The target is the putative RNA binding protein YcfA (HicA-like mRNA interferase family) from Actinomycetes.

Target sequence: MGSRWPSVNAPKMLRLLQKLGYVITRQNGSHRYLQAEGHGVIIFAFHDSATIAPHIVRKILIRDVGLTIDEAWEVLKHV

Starting nanobody, numbered sequentially along the chain: EVQLVESGGGLVQAGGSLGLSCSASGLISSILVMGWYRQAPGKQREFVARIYPGGLEIYADTVKGRFTISRDNAKNTVYLQMNSLKPEDTAVYYCSSREGNEPPYWGQGTLVTVSS

Folding the sequences together gives this model.
């Protein structure tokens, strides 16, 4: 019981981050560097076939992007 | 430090359409989540719509399909196109903007009155 963070396929997570305002500025192999004005760089180091674990999804949205918990839940409905 | 100026409010007949705009100015350094809230007399302020810089749009269930939010990032301006208006949409509409977890900035509000 209780709320759980979902796992998210890497392409879907990347698309969500782009919809939030991140742009791919550099790519080295499987590492895509995402940048948004006023935010730190996110290193998106996932192969397109990967599924991103729930705790990583939470970390990206809360810590890296800076969303509130409620906001993160709302945007996740669009993956 | 961020200032929001709304325009476009007014009186419109039920079934009609109205467009609102909101320009952000001041110290704008980063991603601004922009959106609209509304407050009818005697009610709490409620969420209407929100748009992220990359184009993700979020709508309250009560306005889905009737309202469209959009933004012009170069002008730091958000728009709310309101169609199929109902008397229940009568409210003061407030523009908002926010970065991350920081408290939002609010405009002064613009009155929309929908007559039956």
């Amino acid at each position: 019981m209780g709320s759980r963070w979902p796992s998210v396929n890497a392409p879907k997570m990347l698309r969500l981050l782009q919809k939030l305002g991140y742009v791919i500025t550099r790519q080295n192999g499987s590492h895509r560097y995402l940048q948004a004005e006023g935010h730190g760089v996110i290193i998106f180091a996932f192969h397109d076939s990967a599924t991103i674990a729930p705790h990583i999804v939470r970390k990206i949205l809360i810590r890296d992007v800076g969303l509130t918990i409620d906001e993160a839940w709302e945007v996740l409905k669009h993956v | 430090e961020v200032q929001l100026v709304e325009s476009g409010g007014g009186l419109v007949q039920a079934g009609g359409s109205l467009g609102l705009s909101c320009s952000a100015s001041g110290l704008i350094s980063s991603i601004l989540v922009m959106g609209w809230y509304r407050q009818a007399p005697g009610k709490q302020r409620e969420f209407v719509a929100r748009i992220y810089p990359g184009g993700l749009e979020i709508y309250a269930d009560t306005v889905k399909g009737r309202f469209t939010i959009s933004r012009d990032n170069a002008k730091n301006t958000v728009y709310l196109q309101m169609n199929s208006l109902k008397p229940e949409d009568t409210a003061v509409y407030y523009c908002s903007s926010r970065e991350g977890n920081e408290p939002p900035y609010w405009g002064q509000g613009t009155l929309v009155t929908v007559s039956s």

All structures and binding effects here are computed rather than measured, and they may be mistaken.

The first candidate carries p.Ile58Tyr in the binder's CDR2, where isoleucine rests against target Glu74 and His78. The predicted direction of binding is downward. Tyrosine hydrogen-bonds to target Lys77 but leaves His78, and binder Tyr52 switches its hydrogen bond from target Glu71 to Glu74. The larger ring may fit this helical surface poorly.

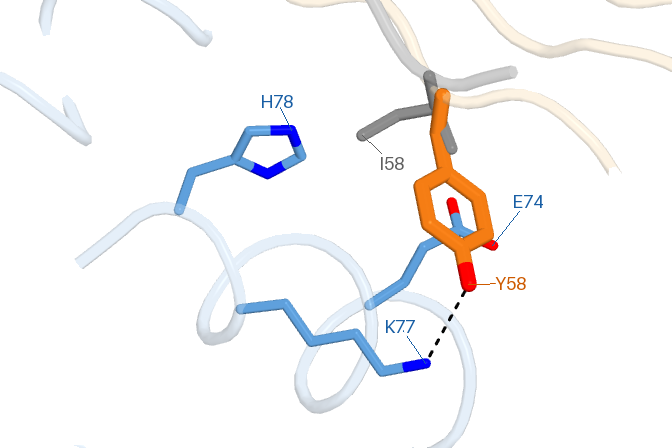
Mutation p.Ile58Tyr beside target Glu74, Lys77 and His78, with the old side chain gray, the new one orange and the target blue. These views use one predicted model apiece and draw its polar contacts as dashes; a bond that most other predictions lack is treated as absent in the text.

The next candidate pairs p.Ile31Val, at a CDR1 residue lying against target Ala36 and His39, with p.Ile58Asn, beside target Glu74 and His78. The pair likely makes a tighter binder and becomes the baseline. Asn58 hydrogen-bonds to His78, while Val31 only grazes His39 and binder Ser29 and Ser30 engage target Glu37 and His39. A small amide may suit the polar site at position 58, though neither mutation is isolated.

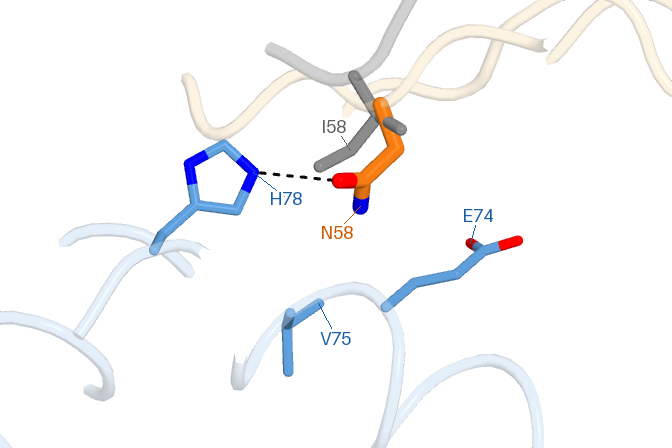
Mutation p.Ile58Asn with target Glu74, Val75 and His78.

Mutations p.Ser29Thr, p.Gly54Asn and p.Leu56Phe come together. Ser29 touches target Glu37, Gly54 and Leu56 form backbone hydrogen bonds with target Lys19, and Leu56 also nestles against target Val75 and His78. Predicted recognition is far poorer than in the baseline. No reliable binding arrangement emerges; added bulk in this close-fitting CDR2 turn is one possible cause.

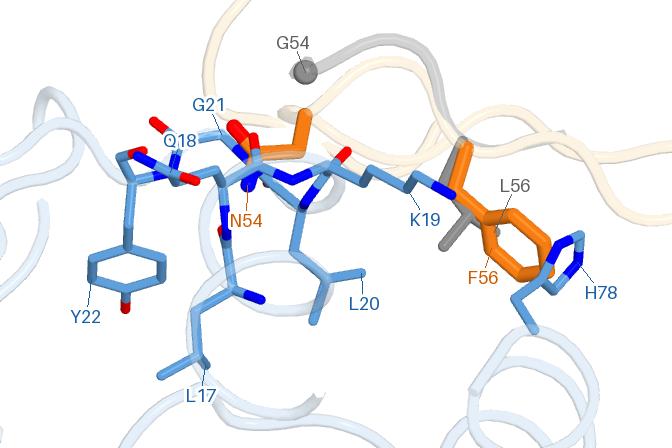
Mutations p.Leu56Phe and p.Gly54Asn, laid onto the earlier pose, near target Leu17 through Tyr22 and His78.

Another candidate combines p.Leu32Gly, at a leucine lying on target Gly66 and Leu67, with p.Gly55Asn, at a glycine backbone-bonded to target Lys19. The modelled interface is much less stable. Gly32 has no lasting contact, and Asn55 merely brushes Lys19. Losing hydrophobic cover, the backbone bond or both could account for this.

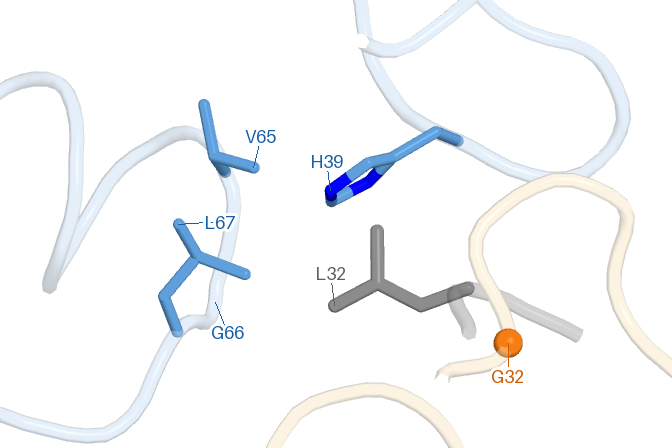
Mutation p.Leu32Gly with target His39, Val65, Gly66 and Leu67.

Next are p.Val31Leu and p.Arg98Gly. Val31 skims target His39, while Arg98 in CDR3 forms a salt bridge with target Glu71 and a hydrogen bond to the target's Gly66 backbone. The variant is expected to fall far short of the baseline. It finds no dependable pose. Removing the arginine's charge and reach is the likelier cause, although the leucine may contribute.

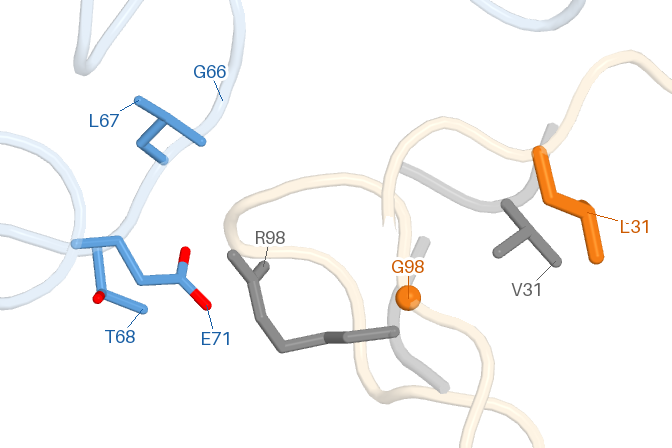
Mutations p.Val31Leu and p.Arg98Gly with target Gly66, Leu67, Thr68 and Glu71.

Mutation p.Gly100Pro replaces a CDR3 glycine that hardly meets target Gly66. Predicted binding moves upward, and this candidate becomes the baseline. Proline settles against target His39, and binder Asn101 gains a backbone hydrogen bond with Gly66. The ring probably supplies contact surface while holding the loop in a shape suited to that bond.

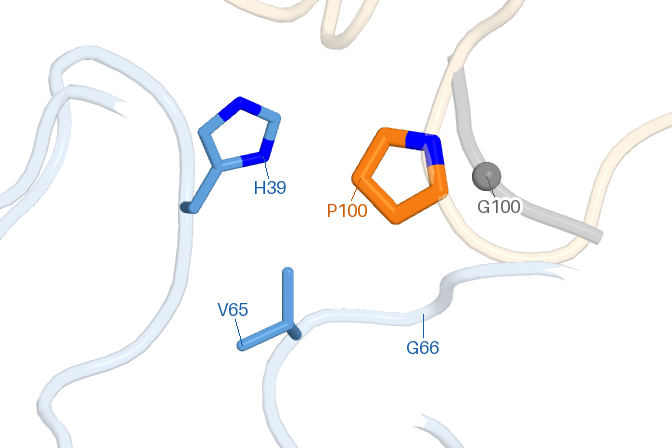
Mutation p.Gly100Pro with target His39, Val65 and Gly66.

In CDR2, p.Pro53Arg changes a residue in faint contact with target Leu20 and Gly21. It likely leaves the binder neither tighter nor looser, so the baseline stands. Arginine lies against Gly21, and binder Asn58 trades its hydrogen bond with target His78 for one with Glu74. Position 53 appears to have room to spare.

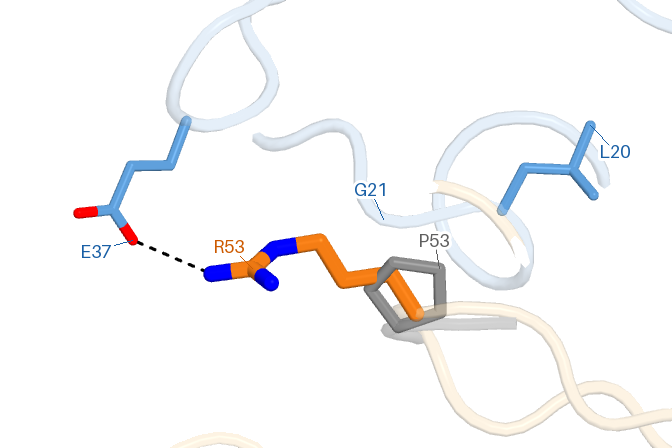
Mutation p.Pro53Arg with target Leu20, Gly21 and Glu37.

Mutations p.Arg98Thr and p.Pro100Thr alter the arginine that engages target Gly66, Thr68 and Glu71 and the proline beside target His39. Computed recognition is far poorer than in the baseline. Again no credible complex forms. Threonine is uncharged and too short to stand in for arginine, and the proline's restraint disappears with it.

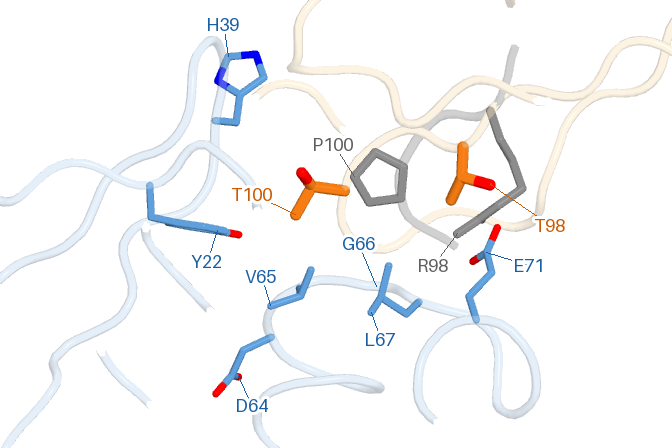
Mutations p.Pro100Thr and p.Arg98Thr near target His39, Asp64 through Leu67, and Glu71.

Mutation p.Asn101Tyr acts on a CDR3 residue that touches target Gly66 and shares a backbone hydrogen bond with it. The modelled interface is about as stable as before, and the mutation is not kept. Tyrosine preserves that bond, leans on target Arg63 and hydrogen-bonds to the backbone of target Arg63 and Asp64. Its new contacts may only repay the cost of shedding water.

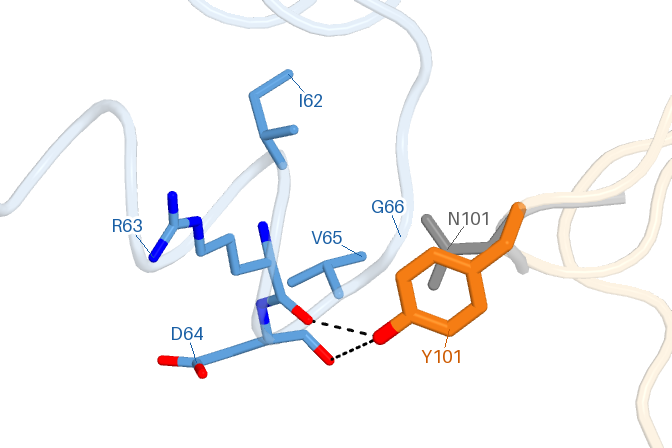
Mutation p.Asn101Tyr with target Ile62 through Gly66.

The following candidate joins p.Ser30Gly, p.Tyr52Arg and p.Glu57Gln. Ser30 skims target Glu37 through His39, Tyr52 lies on target Leu20, Leu67 and Val75, and the Glu57 backbone bonds to target His78. This variant is expected to bind far more weakly than the baseline. Its placement is unresolved. A charge pushed into the hydrophobic patch is the chief suspect, though not tested alone.

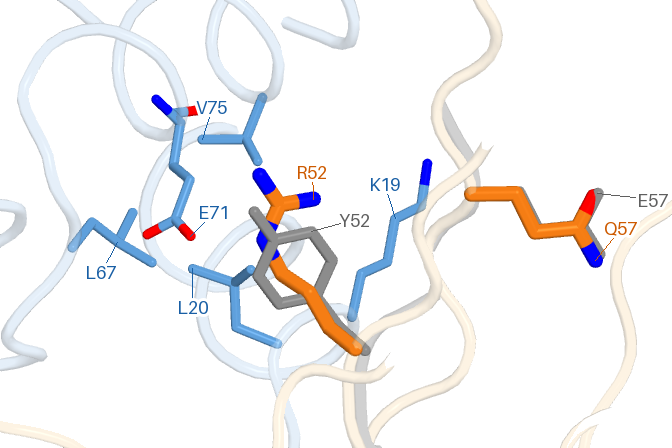
Mutations p.Tyr52Arg and p.Glu57Gln, laid onto the earlier pose, with target Lys19, Leu20, Leu67, Glu71 and Val75.

Mutation p.Gly54Asn now appears alone, at the glycine backbone-bonded to target Lys19. Predicted binding drops steeply. Asparagine keeps that bond and adds one to the target's Gln18 backbone, but binder Gly55 and Leu56 both lose their bonds to Lys19, and binder Tyr52 leaves target Leu67. A side chain here seems to dislodge the turn, costing more than it adds.

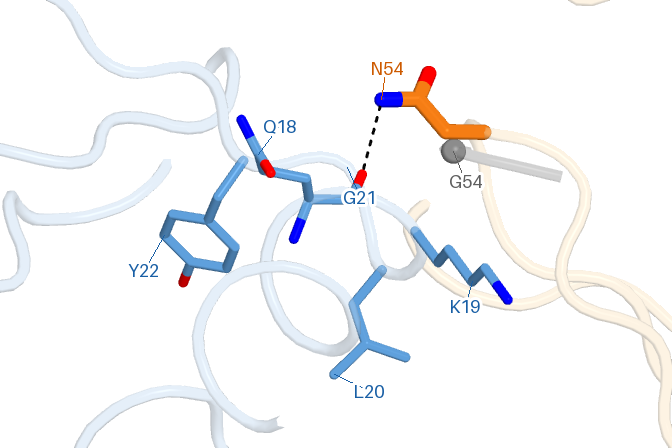
Mutation p.Gly54Asn with target Gln18 through Tyr22.

Together, p.Ser30Gly and p.Pro53Arg change two light contacts, with target Glu37 through His39 and with target Leu20 and Gly21, respectively. They likely make the binder no tighter or looser, and neither is retained. The Gly30 backbone bonds to His39 and Arg53 forms a salt bridge with Glu37, while binder Glu57 loses its bond to target His78. A bridge exposed to water may be worth little.

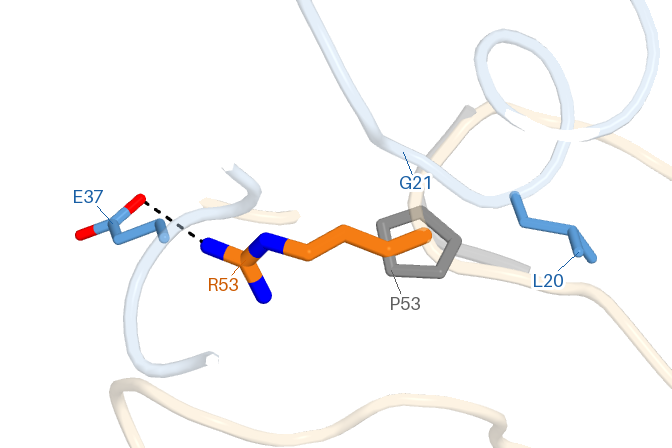
Mutation p.Pro53Arg with target Leu20, Gly21 and Glu37.

Another combination is p.Ser30Ala, p.Gly54Phe and p.Leu56Ile. Ser30 borders target Glu37 through His39, Gly54 and Leu56 bond to the target's Lys19 backbone, and Leu56 also touches target Val75 and His78. Predicted recognition is much poorer than in the baseline. Phe54 and Ile56 both pack against the target, yet positions 54 through 56 all lose their backbone bonds to Lys19. Extra nonpolar surface apparently cannot replace the turn's fit.

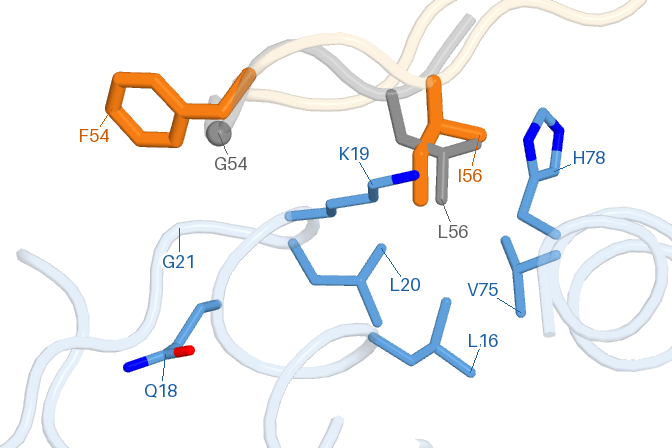
Mutations p.Leu56Ile and p.Gly54Phe near target Lys19, Leu20, Gly21, Val75 and His78.

Mutations p.Leu32Met, p.Val33Lys and p.Asn58Arg replace a leucine on target Leu67, a valine just reaching target Glu71, and the asparagine that meets target Glu74 and His78. The interface is predicted to be far less stable. With no trustworthy pose, contacts cannot explain the loss, although the long cationic side chains may be hard to accommodate despite nearby target glutamates.

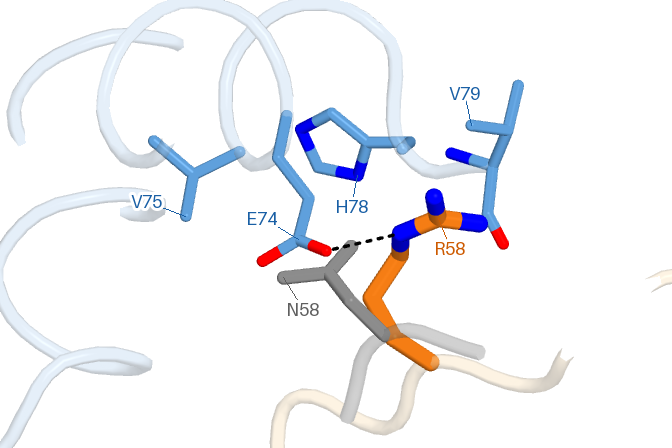
Mutation p.Asn58Arg with target Glu74, Val75, His78 and Val79.

In CDR1, p.Ser30Gly and p.Val31Ile alter residues that only brush the target loop around His39. The variant is expected to roughly equal the baseline, which is unchanged. Gly30 remains in light contact and Ile31 has no steady partner, suggesting that these side chains contribute little directly.

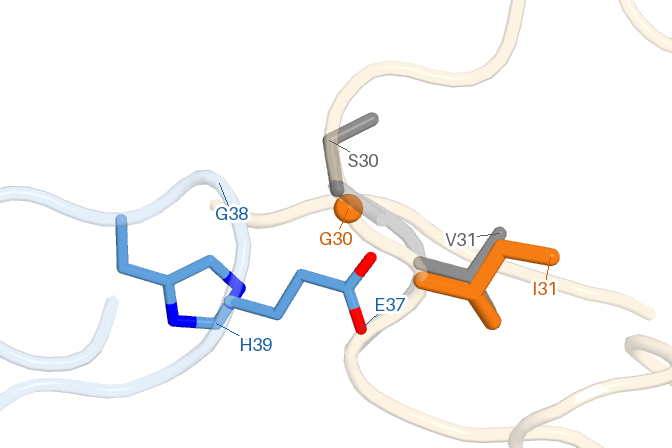
Mutations p.Ser30Gly and p.Val31Ile with target Glu37, Gly38 and His39.

Mutation p.Pro53Arg, at the edge of target Leu20 and Gly21, is next paired with p.Asn101His, at the residue bonded to target Gly66. Predicted binding moves in neither direction, and the baseline stays. Arg53 bridges to target Glu37. His101 keeps the Gly66 bond, rests on target Arg63 and bonds to its backbone. As with tyrosine, the ring seems tolerated without clear benefit.

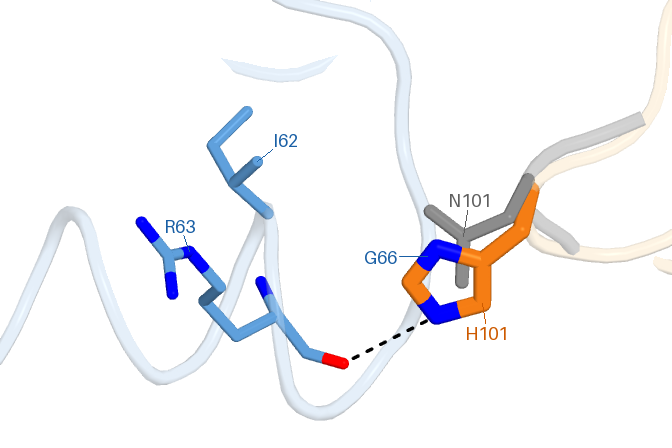
Mutation p.Asn101His with target Ile62, Arg63 and Gly66.

A further candidate combines p.Val31Pro, p.Arg50Asp and p.Asn101His. Val31 grazes target His39, Arg50 in CDR2 touches target Glu71 and forms a salt bridge with Glu74, and Asn101 bonds to target Gly66. The set likely makes a tighter binder and becomes the baseline. Pro31 remains peripheral, Asp50 has no steady contact, and His101 repeats its interactions with target Arg63 and Gly66. These contacts do not explain the gain, since a salt bridge is lost and histidine brought no advantage in the previous pairing. Proline may stiffen CDR1, but no mutation can be credited alone.

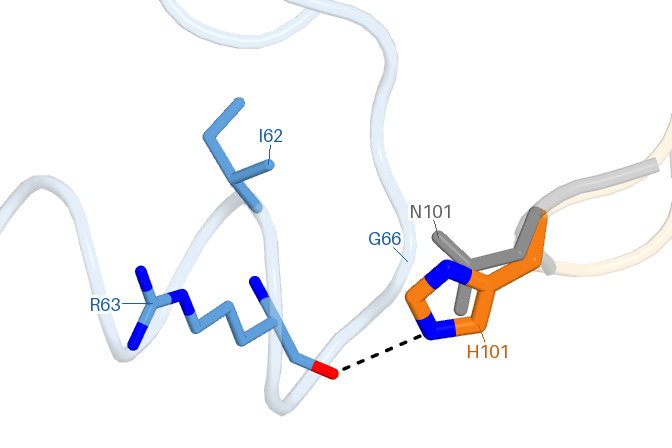
Mutation p.Asn101His with target Ile62, Arg63 and Gly66.

This is the best design overall, with a confidently modelled interface and predicted binding far better than at the start. It carries p.Ile31Pro, p.Arg50Asp, p.Ile58Asn, p.Gly100Pro and p.Asn101His.

Final sequence: EVQLVESGGGLVQAGGSLGLSCSASGLISSPLVMGWYRQAPGKQREFVADIYPGGLENYADTVKGRFTISRDNAKNTVYLQMNSLKPEDTAVYYCSSREPHEPPYWGQGTLVTVSS

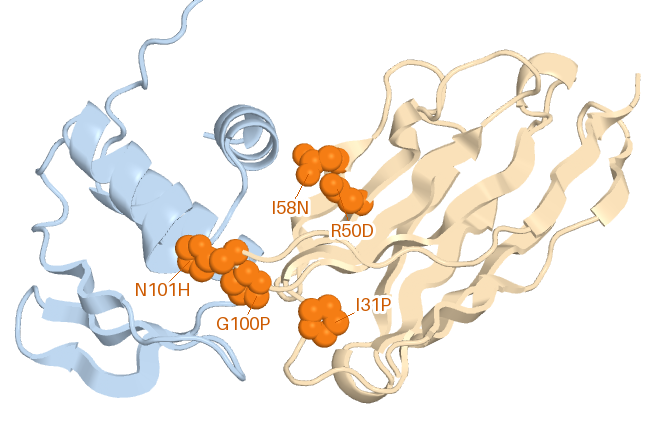
The whole final complex, with the target pale blue, the binder pale orange and side chains that differ from the start as orange spheres.

Against this target, the predictions favor a compact CDR2 turn, with binder Gly54, Gly55 and Leu56 bonding to the target's Lys19 backbone. They favor hydrophobic side chains at binder positions 32, 52 and 56, covering target Leu20, Val65, Leu67 and Val75, and a small polar residue at 58 beside target His78. In CDR3, they favor Arg98 reaching target Glu71, Pro100 against target His39, and a backbone bond from position 101 to target Gly66. Binder positions 30, 31, 53 and 101 allow more variety.

The predictions argue against a side chain at binder position 54 and bulk at 58. Combined mutations also caution against removing Arg98, stripping Leu32 or placing a charge at 52. Extra salt bridges and hydrogen bonds at the rim bring little predicted benefit on their own, so the turn's fit and the hydrophobic contacts come first.